A helical minibinder against a Bacteroidota response regulator

The surface covered by the binder consisted mostly of helix, with adjoining loops. It mixed the nonpolar side chains of leucine, isoleucine and methionine with lysines, an arginine and an aspartate. It belonged to a Bacteroidota response regulator, a protein containing a CheY-like receiver domain and an AraC-type DNA-binding domain.

Target sequence: MNHKIDLACIIDDDKLYVKMLSRLLDIKKLCKEFLVFENGSEAYAYFKGVFDQPEKERIPQVILLDLNMPVMDGWQFLDEFVKIKCELEHPITLYVVSSSINPEDIERAKKFEEVSDYWVKPISLGELEEMFEKV

Starting design, a minibinder of 70 residues: SNLWLYFMSDEERKFTLAEVKMLVKRAKEKIAGLNKKDQKDEDVRIKIKVLKEFIAELKEEIRIEEALLQ

Folding the sequences together gives this model.
């Protein structure tokens, strides 16, 4: 196993997709552990907690962020995340993973310096492996 | 440790019966689509396996929930 990732994070409200992605990560041992948040609000609370008390929480090295979610969508999460990310001393690779092929969504996401790339669902096993190898 | 599984298994049911039945339906539809693809493709085979395992888990949840409603 060539995984360099201790902790990854999936932020996506689609329970079927998350279950499938979680199993693929586990089967292929692409990361040691991963967290799952079903909306932006839960994810943001976790990252804010990491910032406020870094000795108590672990920082995900990779984030797979969906855009369409209830409570706090992926755009709202990005807007809040960028406010605290610059104060985290660890590198975080954030991938937007969305079913949207709209060029405006792709360009909007890429304007965030914190977004490393934009991937279109459904993600193949080969693409998932590529995501984790690039980190 | 998988925090997503932790949230779903925190001793409280997270889904309504209707939601679980819909997930079974969606998972079966995904398998049907994957069955039309090249079964020599590792991506296809693994996704089918994962979906079948998930369906088995969901069917157990349905059985438990329906017993509680009796």
């Amino acid at each position: 196993m060539n995984h360099k990732i201790d902790l990854a994070c999936i932020i996506d409200d689609d329970k079927l997709y998350v279950k499938m992605l979680s199993r693929l990560l586990d089967i292929k041992k692409l990361c040691k552990e991963f967290l799952v948040f079903e909306n932006g609000s839960e994810a943001y609370a976790y990252f804010k907690g990491v910032f406020d008390q870094p000795e108590k929480e672990r920082i995900p090295q990779v984030i797979l962020l969906d855009l369409n979610m209830p409570v706090m969508d992926g755009w709202q999460f990005l807007d809040e995340f960028v406010k605290i990310k610059c104060e985290l001393e660890h590198p975080i690779t954030l991938y937007v993973v969305s079913s949207s092929i709209n060029p405006e969504d792709i360009e909007r996401a890429k304007k965030f310096e914190e977004v490393s790339d934009y991937w279109v669902k459904p993600i193949s096993l080969g693409e998932l492996e590529e995501m984790f190898e690039k980190v | 440790s998988n925090l997503w599984l932790y949230f779903m298994s925190d001793e409280e049911r997270k889904f309504t019966l209707a939601e679980v039945k819909m997930l079974v339906k969606r998972a079966k539809e995904k398998i049907a689509g994957l069955n039309k693809k090249d079964q020599k493709d590792e991506d296809v085979r693994i996704k089918i396996k994962v979906l079948k395992e998930f369906i088995a888990e969901l069917k157990e949840e349905i059985r438990i929930e329906e017993a509680l409603l009796q």

The structures and the effects on binding were all computational judgments, and none was measured. In the starting model, the binder's second helix lay against target D14, K15 and L16, while its third ran along target L16 to K28 and reached I123 to L125. Its first helix touched target V36 and F37. Each variant was made from the best design so far and compared with it.

The first variant was D10R+F54I. Binder D10, in the second helix, had no steady contact with the target, while F54, in the third, rested on target L16 and K19. Computed against the starting design, the pair was negative for binding. The variant could not be placed reliably on the target, so its contacts offered no explanation, and neither swap could be blamed alone.

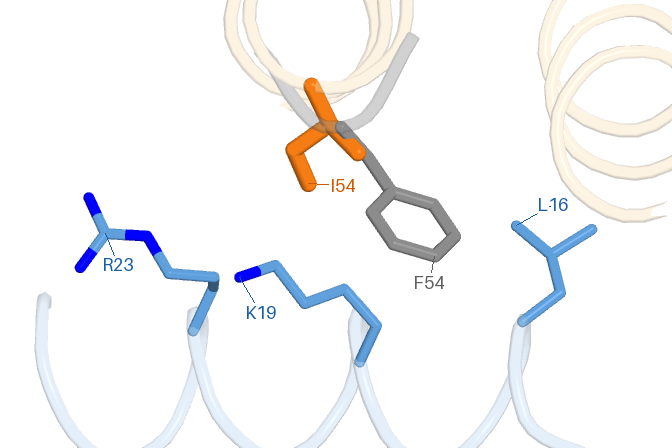
F54I laid onto the earlier design's pose near target L16, K19 and R23, with the old side chain in gray, the new one in orange and target residues in blue. Dashes in these pictures mark polar contacts in a single prediction; only those that persist from model to model count as bonds in the text.

In F7K+D43N, the first swap replaced a first-helix ring that touched target F37. The second replaced a third-helix aspartate that lay against target S124 and L125 and hydrogen-bonded to the L125 backbone. In silico, affinity declined steeply relative to the starting design. No dependable pose emerged. The loss of either the aromatic contact or the negative charge could have been responsible.

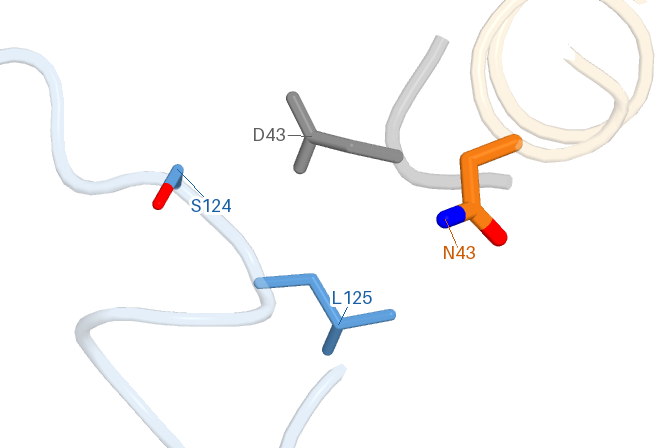
D43N laid onto the earlier design's pose, beside target S124 and L125.

The variant L3Y+E53D altered binder L3, which grazed target F34 from the first helix, and E53, which formed a salt bridge with target R23 from the third. With the binder so modified, its predicted affinity fell. Its position on the target was uncertain. Aspartate keeps the charge of glutamate but is a methylene shorter and may have reached R23 less well, although the tyrosine could also have contributed.

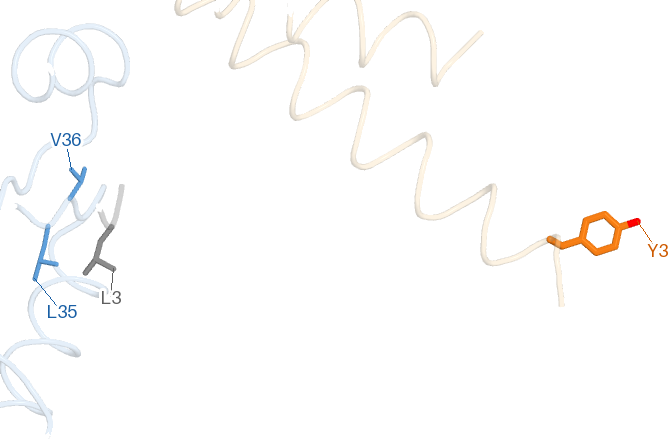
L3Y laid onto the earlier design's pose, with target L35 and V36.

Both swaps of K47R+V50L lay in the third helix. Binder K47 had leaned on target M20 and hydrogen-bonded to the backbone of I123, and V50 had touched target M20 and R23. For this pair, predicted binding was lower, and the starting design remained the best so far. There was no trustworthy pose to inspect, but both replacements were larger and either might have crowded the area around M20.

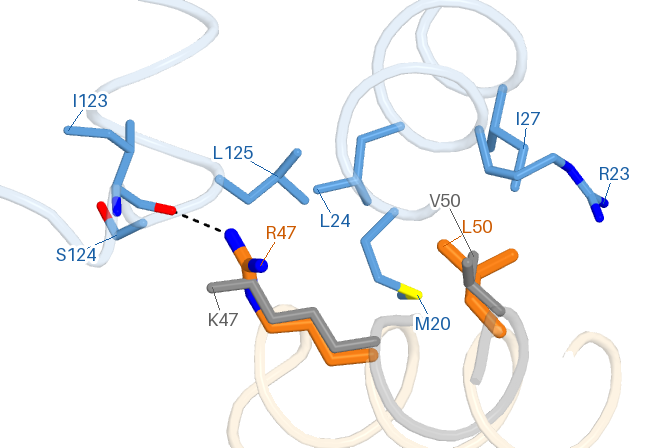
K47R+V50L among target residues including M20, R23 and I123.

The variant E29A+L58W changed a residue in each of the second and third helices, neither in steady contact with the target. The modelled outcome for engagement was an improvement, and both swaps were carried forward. The new W58 lay against target L16 and K19, and the pose shifted. Binder E19 gained contact with target K15, and binder L23 with target L16. Binder F54 traded target L16 for M20, and I46 drew back from target I27. The broad indole probably covered nonpolar surface that leucine could not reach. A29 stayed off the target, but alanine favors helices and may have shared in the gain.

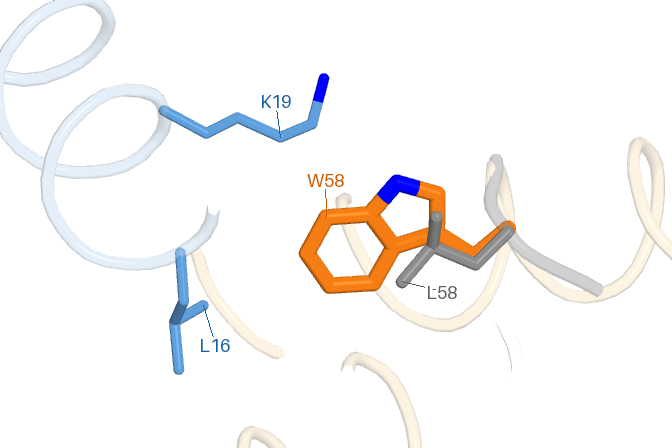
L58W beside target L16 and K19.

Next came V20R+E65L, in the second and third helices, where again neither original residue steadily touched the target. Computed against the best design so far, the outcome was positive for binding, and both swaps were kept. Neither R20 nor L65 formed a lasting contact, so the interface did not explain the gain. An effect on the binder's own helices or its overall charge was possible.

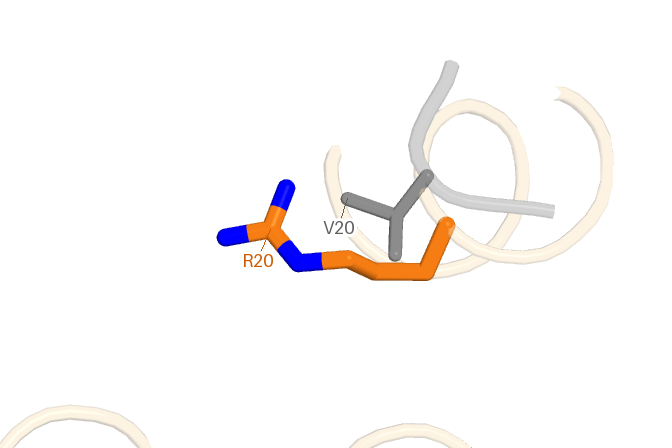
V20R, with no target residue close enough to be drawn.

In R13Q+I46V, binder R13 of the second helix had no steady partner, and I46 of the third only brushed target L24, I27, K28 and L125. In silico, affinity was on par with the best design so far, and the swaps were not retained. Q13 remained off the target, while V46 settled against target L125. This position appeared to accept either branched nonpolar side chain.

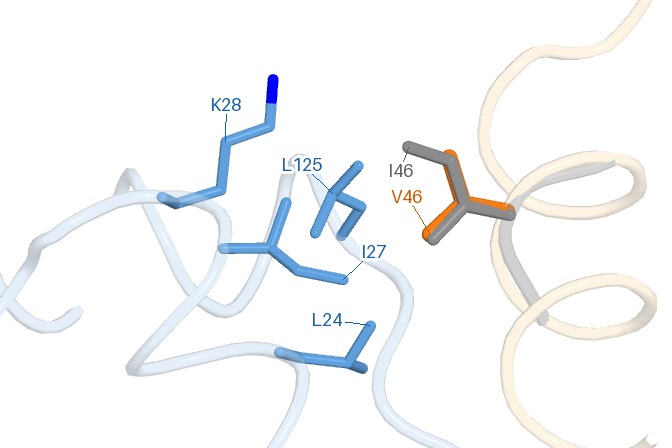
I46V with target L24, I27, K28 and L125.

The single swap F54Q put a polar amide in place of a ring that by then lay across target K19, M20 and R23. With this modification, predicted affinity fell sharply. The variant had no well-defined pose. Glutamine was probably a poor partner for a patch formed by methionine and the hydrocarbon stems of lysine and arginine.

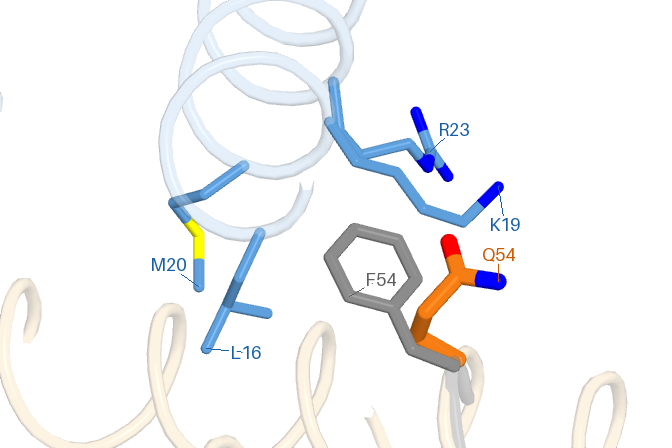
F54Q laid onto the earlier design's pose, near target L16, K19, M20 and R23.

F54I replaced the same ring, over target K19, M20 and R23, with a branched aliphatic group. For this swap, predicted binding was higher, and the variant became the best design so far. I54 kept contact with target K19 and M20. Binder A27 now met target L16, binder L23 moved from L16 to K15, and V50 lost its contact with M20. Taken with the glutamine result, this suggested that the site needed nonpolar character without needing a ring. The same swap had been part of the unfavorable first variant, where either the accompanying D10R or the earlier background, which lacked W58, may have made the difference.

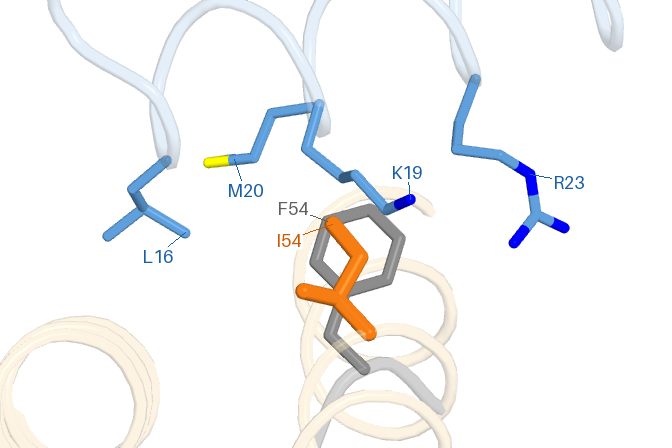
F54I with target L16, K19, M20 and R23.

D43N was then made alone, at the aspartate that touched target S124 and L125 and hydrogen-bonded to the L125 backbone. The computed outcome for engagement was a large loss. N43 only skimmed L125, and a new salt bridge between binder E19 and target K15 did not compensate. Because asparagine is close to aspartate in size and shape, the missing charge was the likely cause.

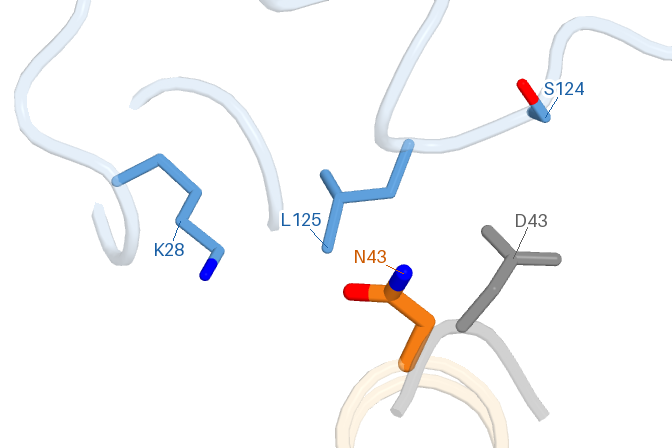
D43N near target K28, S124 and L125.

The variant R26Q+D43V changed that aspartate together with binder R26, which reached from the second helix to form a salt bridge with target D14 and lie on L16. Computed against the best design so far, the result was strongly negative for binding. No reliable placement was found. Glutamine cannot form a salt bridge and the valine side chain cannot accept a hydrogen bond, so both swaps may have been costly.

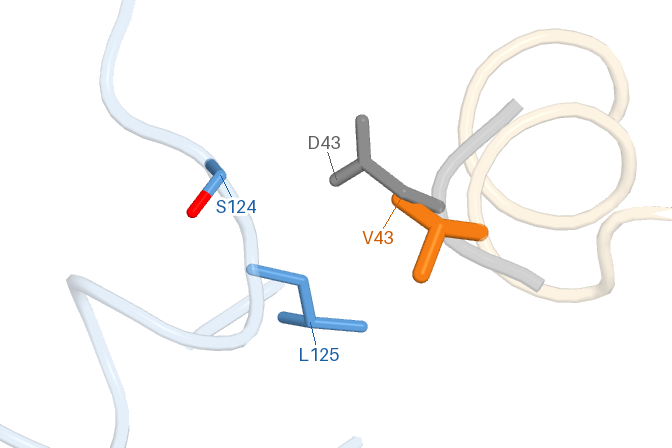
D43V beside target S124 and L125.

R26K exchanged the same arginine, the partner of target D14 and L16, for lysine. In silico, affinity was level with the best design so far, and arginine stayed. K26 reproduced both the salt bridge and the contact with L16, which suggested that a positive charge on a long hydrocarbon stem was sufficient here.

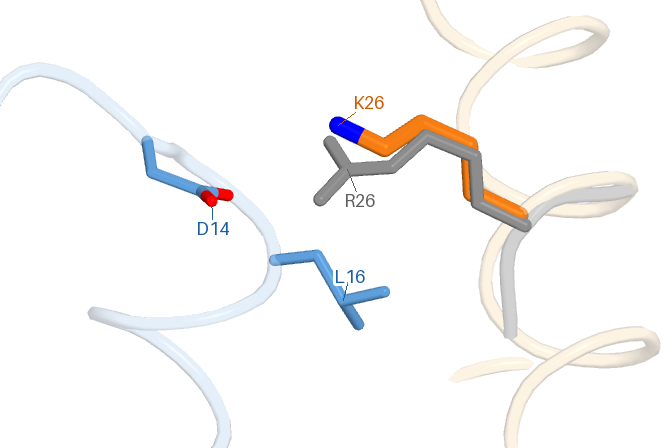
R26K with target D14 and L16.

In K47M+L51F, both original third-helix residues touched target M20, and K47 also hydrogen-bonded to the backbone of target I123. With these swaps in place, predicted affinity held steady, and they were not carried forward. M47 lay against target M20 and L24, and F51 against L16 and M20. Binder V50 regained target M20, and W58 reached target K15. However, the hydrogen bond to I123 was gone, binder K30 left target L16, and D43 lost both its contact with S124 and its bond to L125. Added nonpolar packing may have offset the lost polar interactions.

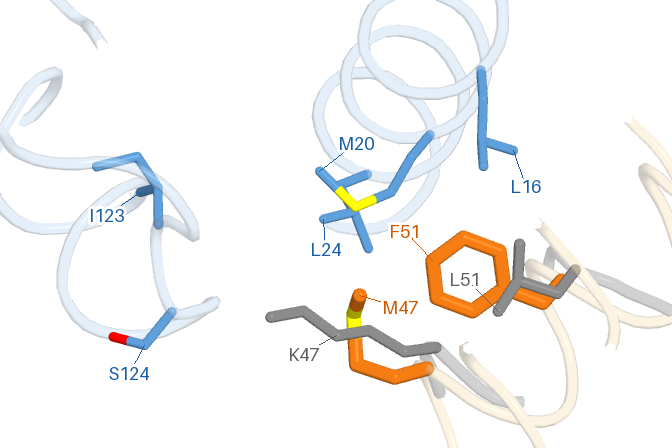
K47M+L51F with target L16, M20, L24, I123 and S124.

The variant A27M+K30R enlarged two second-helix residues that both rested on target L16. For this pair, predicted binding was much lower. The model gave no convincing arrangement of the complex. Methionine may not have fitted where alanine had approached L16 closely, though its effect could not be separated from that of the arginine.

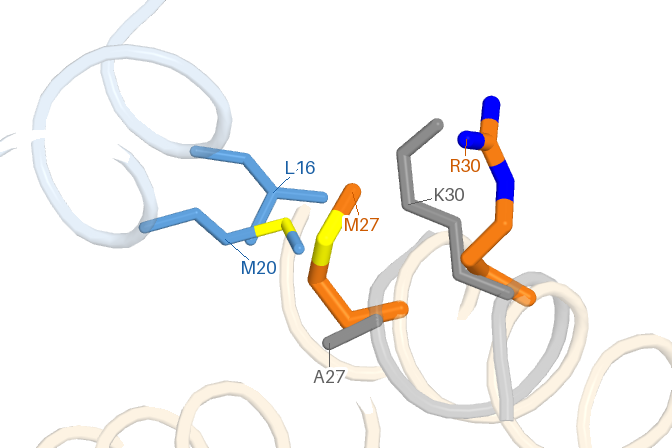
A27M+K30R laid onto the earlier design's pose, near target L16 and M20.

D43N+A67G combined the amide swap opposite target S124 and L125 with a change near the end of the third helix, where A67 had no steady target contact. The modelled outcome for engagement was a large loss. This time N43 kept its contact and backbone hydrogen bond with L125, but binder K47 lost its bond to target I123. G67 stayed off the target. Glycine may have loosened the helix, yet D43N had already been very costly alone. A neutral hydrogen bond apparently could not replace the carboxylate, perhaps because L125 lay at the start of a target helix, where exposed backbone NH groups favor a negative charge.

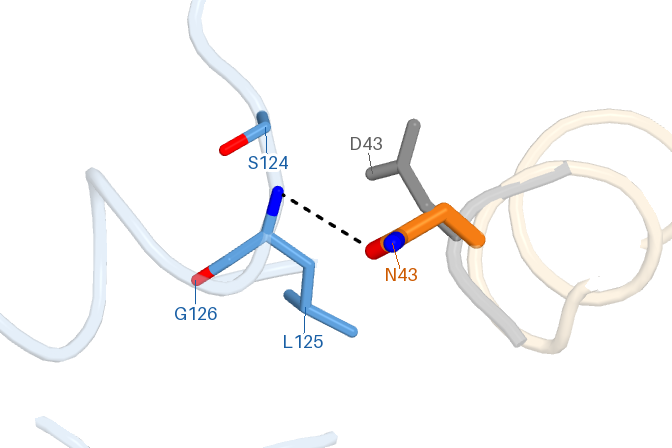
D43N beside target S124, L125 and G126.

The variant E11A+G33E removed a glutamate from one part of the second helix and added one at another, both at positions without steady target contact. Computed against the best design so far, it was flat for binding and was not kept. Neither new residue engaged the target. Binder K30 lost its contact with target L16, which suggested that this contact was dispensable.

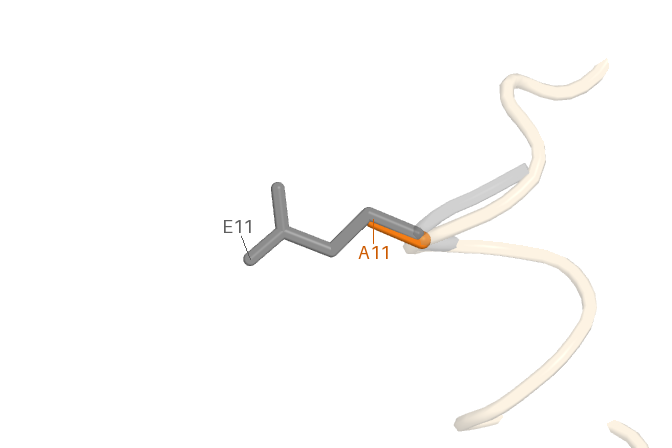
E11A, with no target residue near enough to be shown.

The best design overall carried V20R+E29A+F54I+L58W+E65L. It ranked far above the starting design in predicted binding, and its interface was modelled with confidence.

Final sequence: SNLWLYFMSDEERKFTLAERKMLVKRAKAKIAGLNKKDQKDEDVRIKIKVLKEIIAEWKEEIRILEALLQ

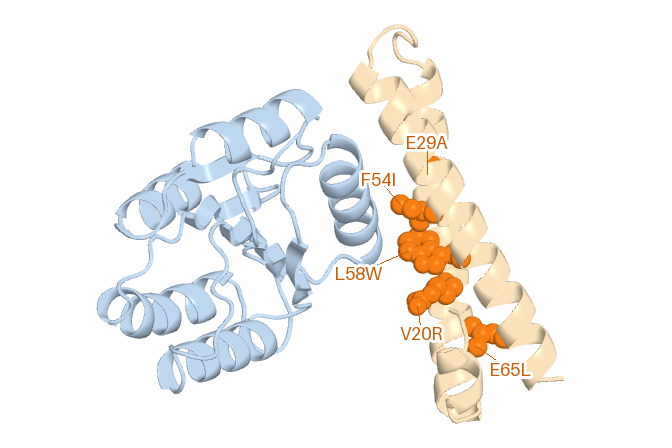
The whole final complex, with the target in pale blue, the binder in pale orange and the side chains that differ from the start as orange spheres.

The predictions favored a binder that covered target L16, M20 and the stem of K19 with nonpolar side chains. In the best design these were isoleucine at binder position 54, tryptophan at 58, leucine at 51 and a small alanine at 27, with V50 and I46 extending the cover to target R23 and L125. Charged residues surrounded this patch. The clearest preference was for aspartate at 43, against the backbone of target L125. Arginine or lysine at 26 paired with target D14, glutamates at 53 and 57 paired with target R23 and K19, and lysine at 47 reached the backbone of target I123.

The predictions argued most directly against a neutral residue at binder position 43 and a polar one at 54. With less certainty, because those swaps came in pairs, they also argued against removing the charge at 26, shortening the acid at 53, and adding bulk at 27 and 30 or at 47 and 50.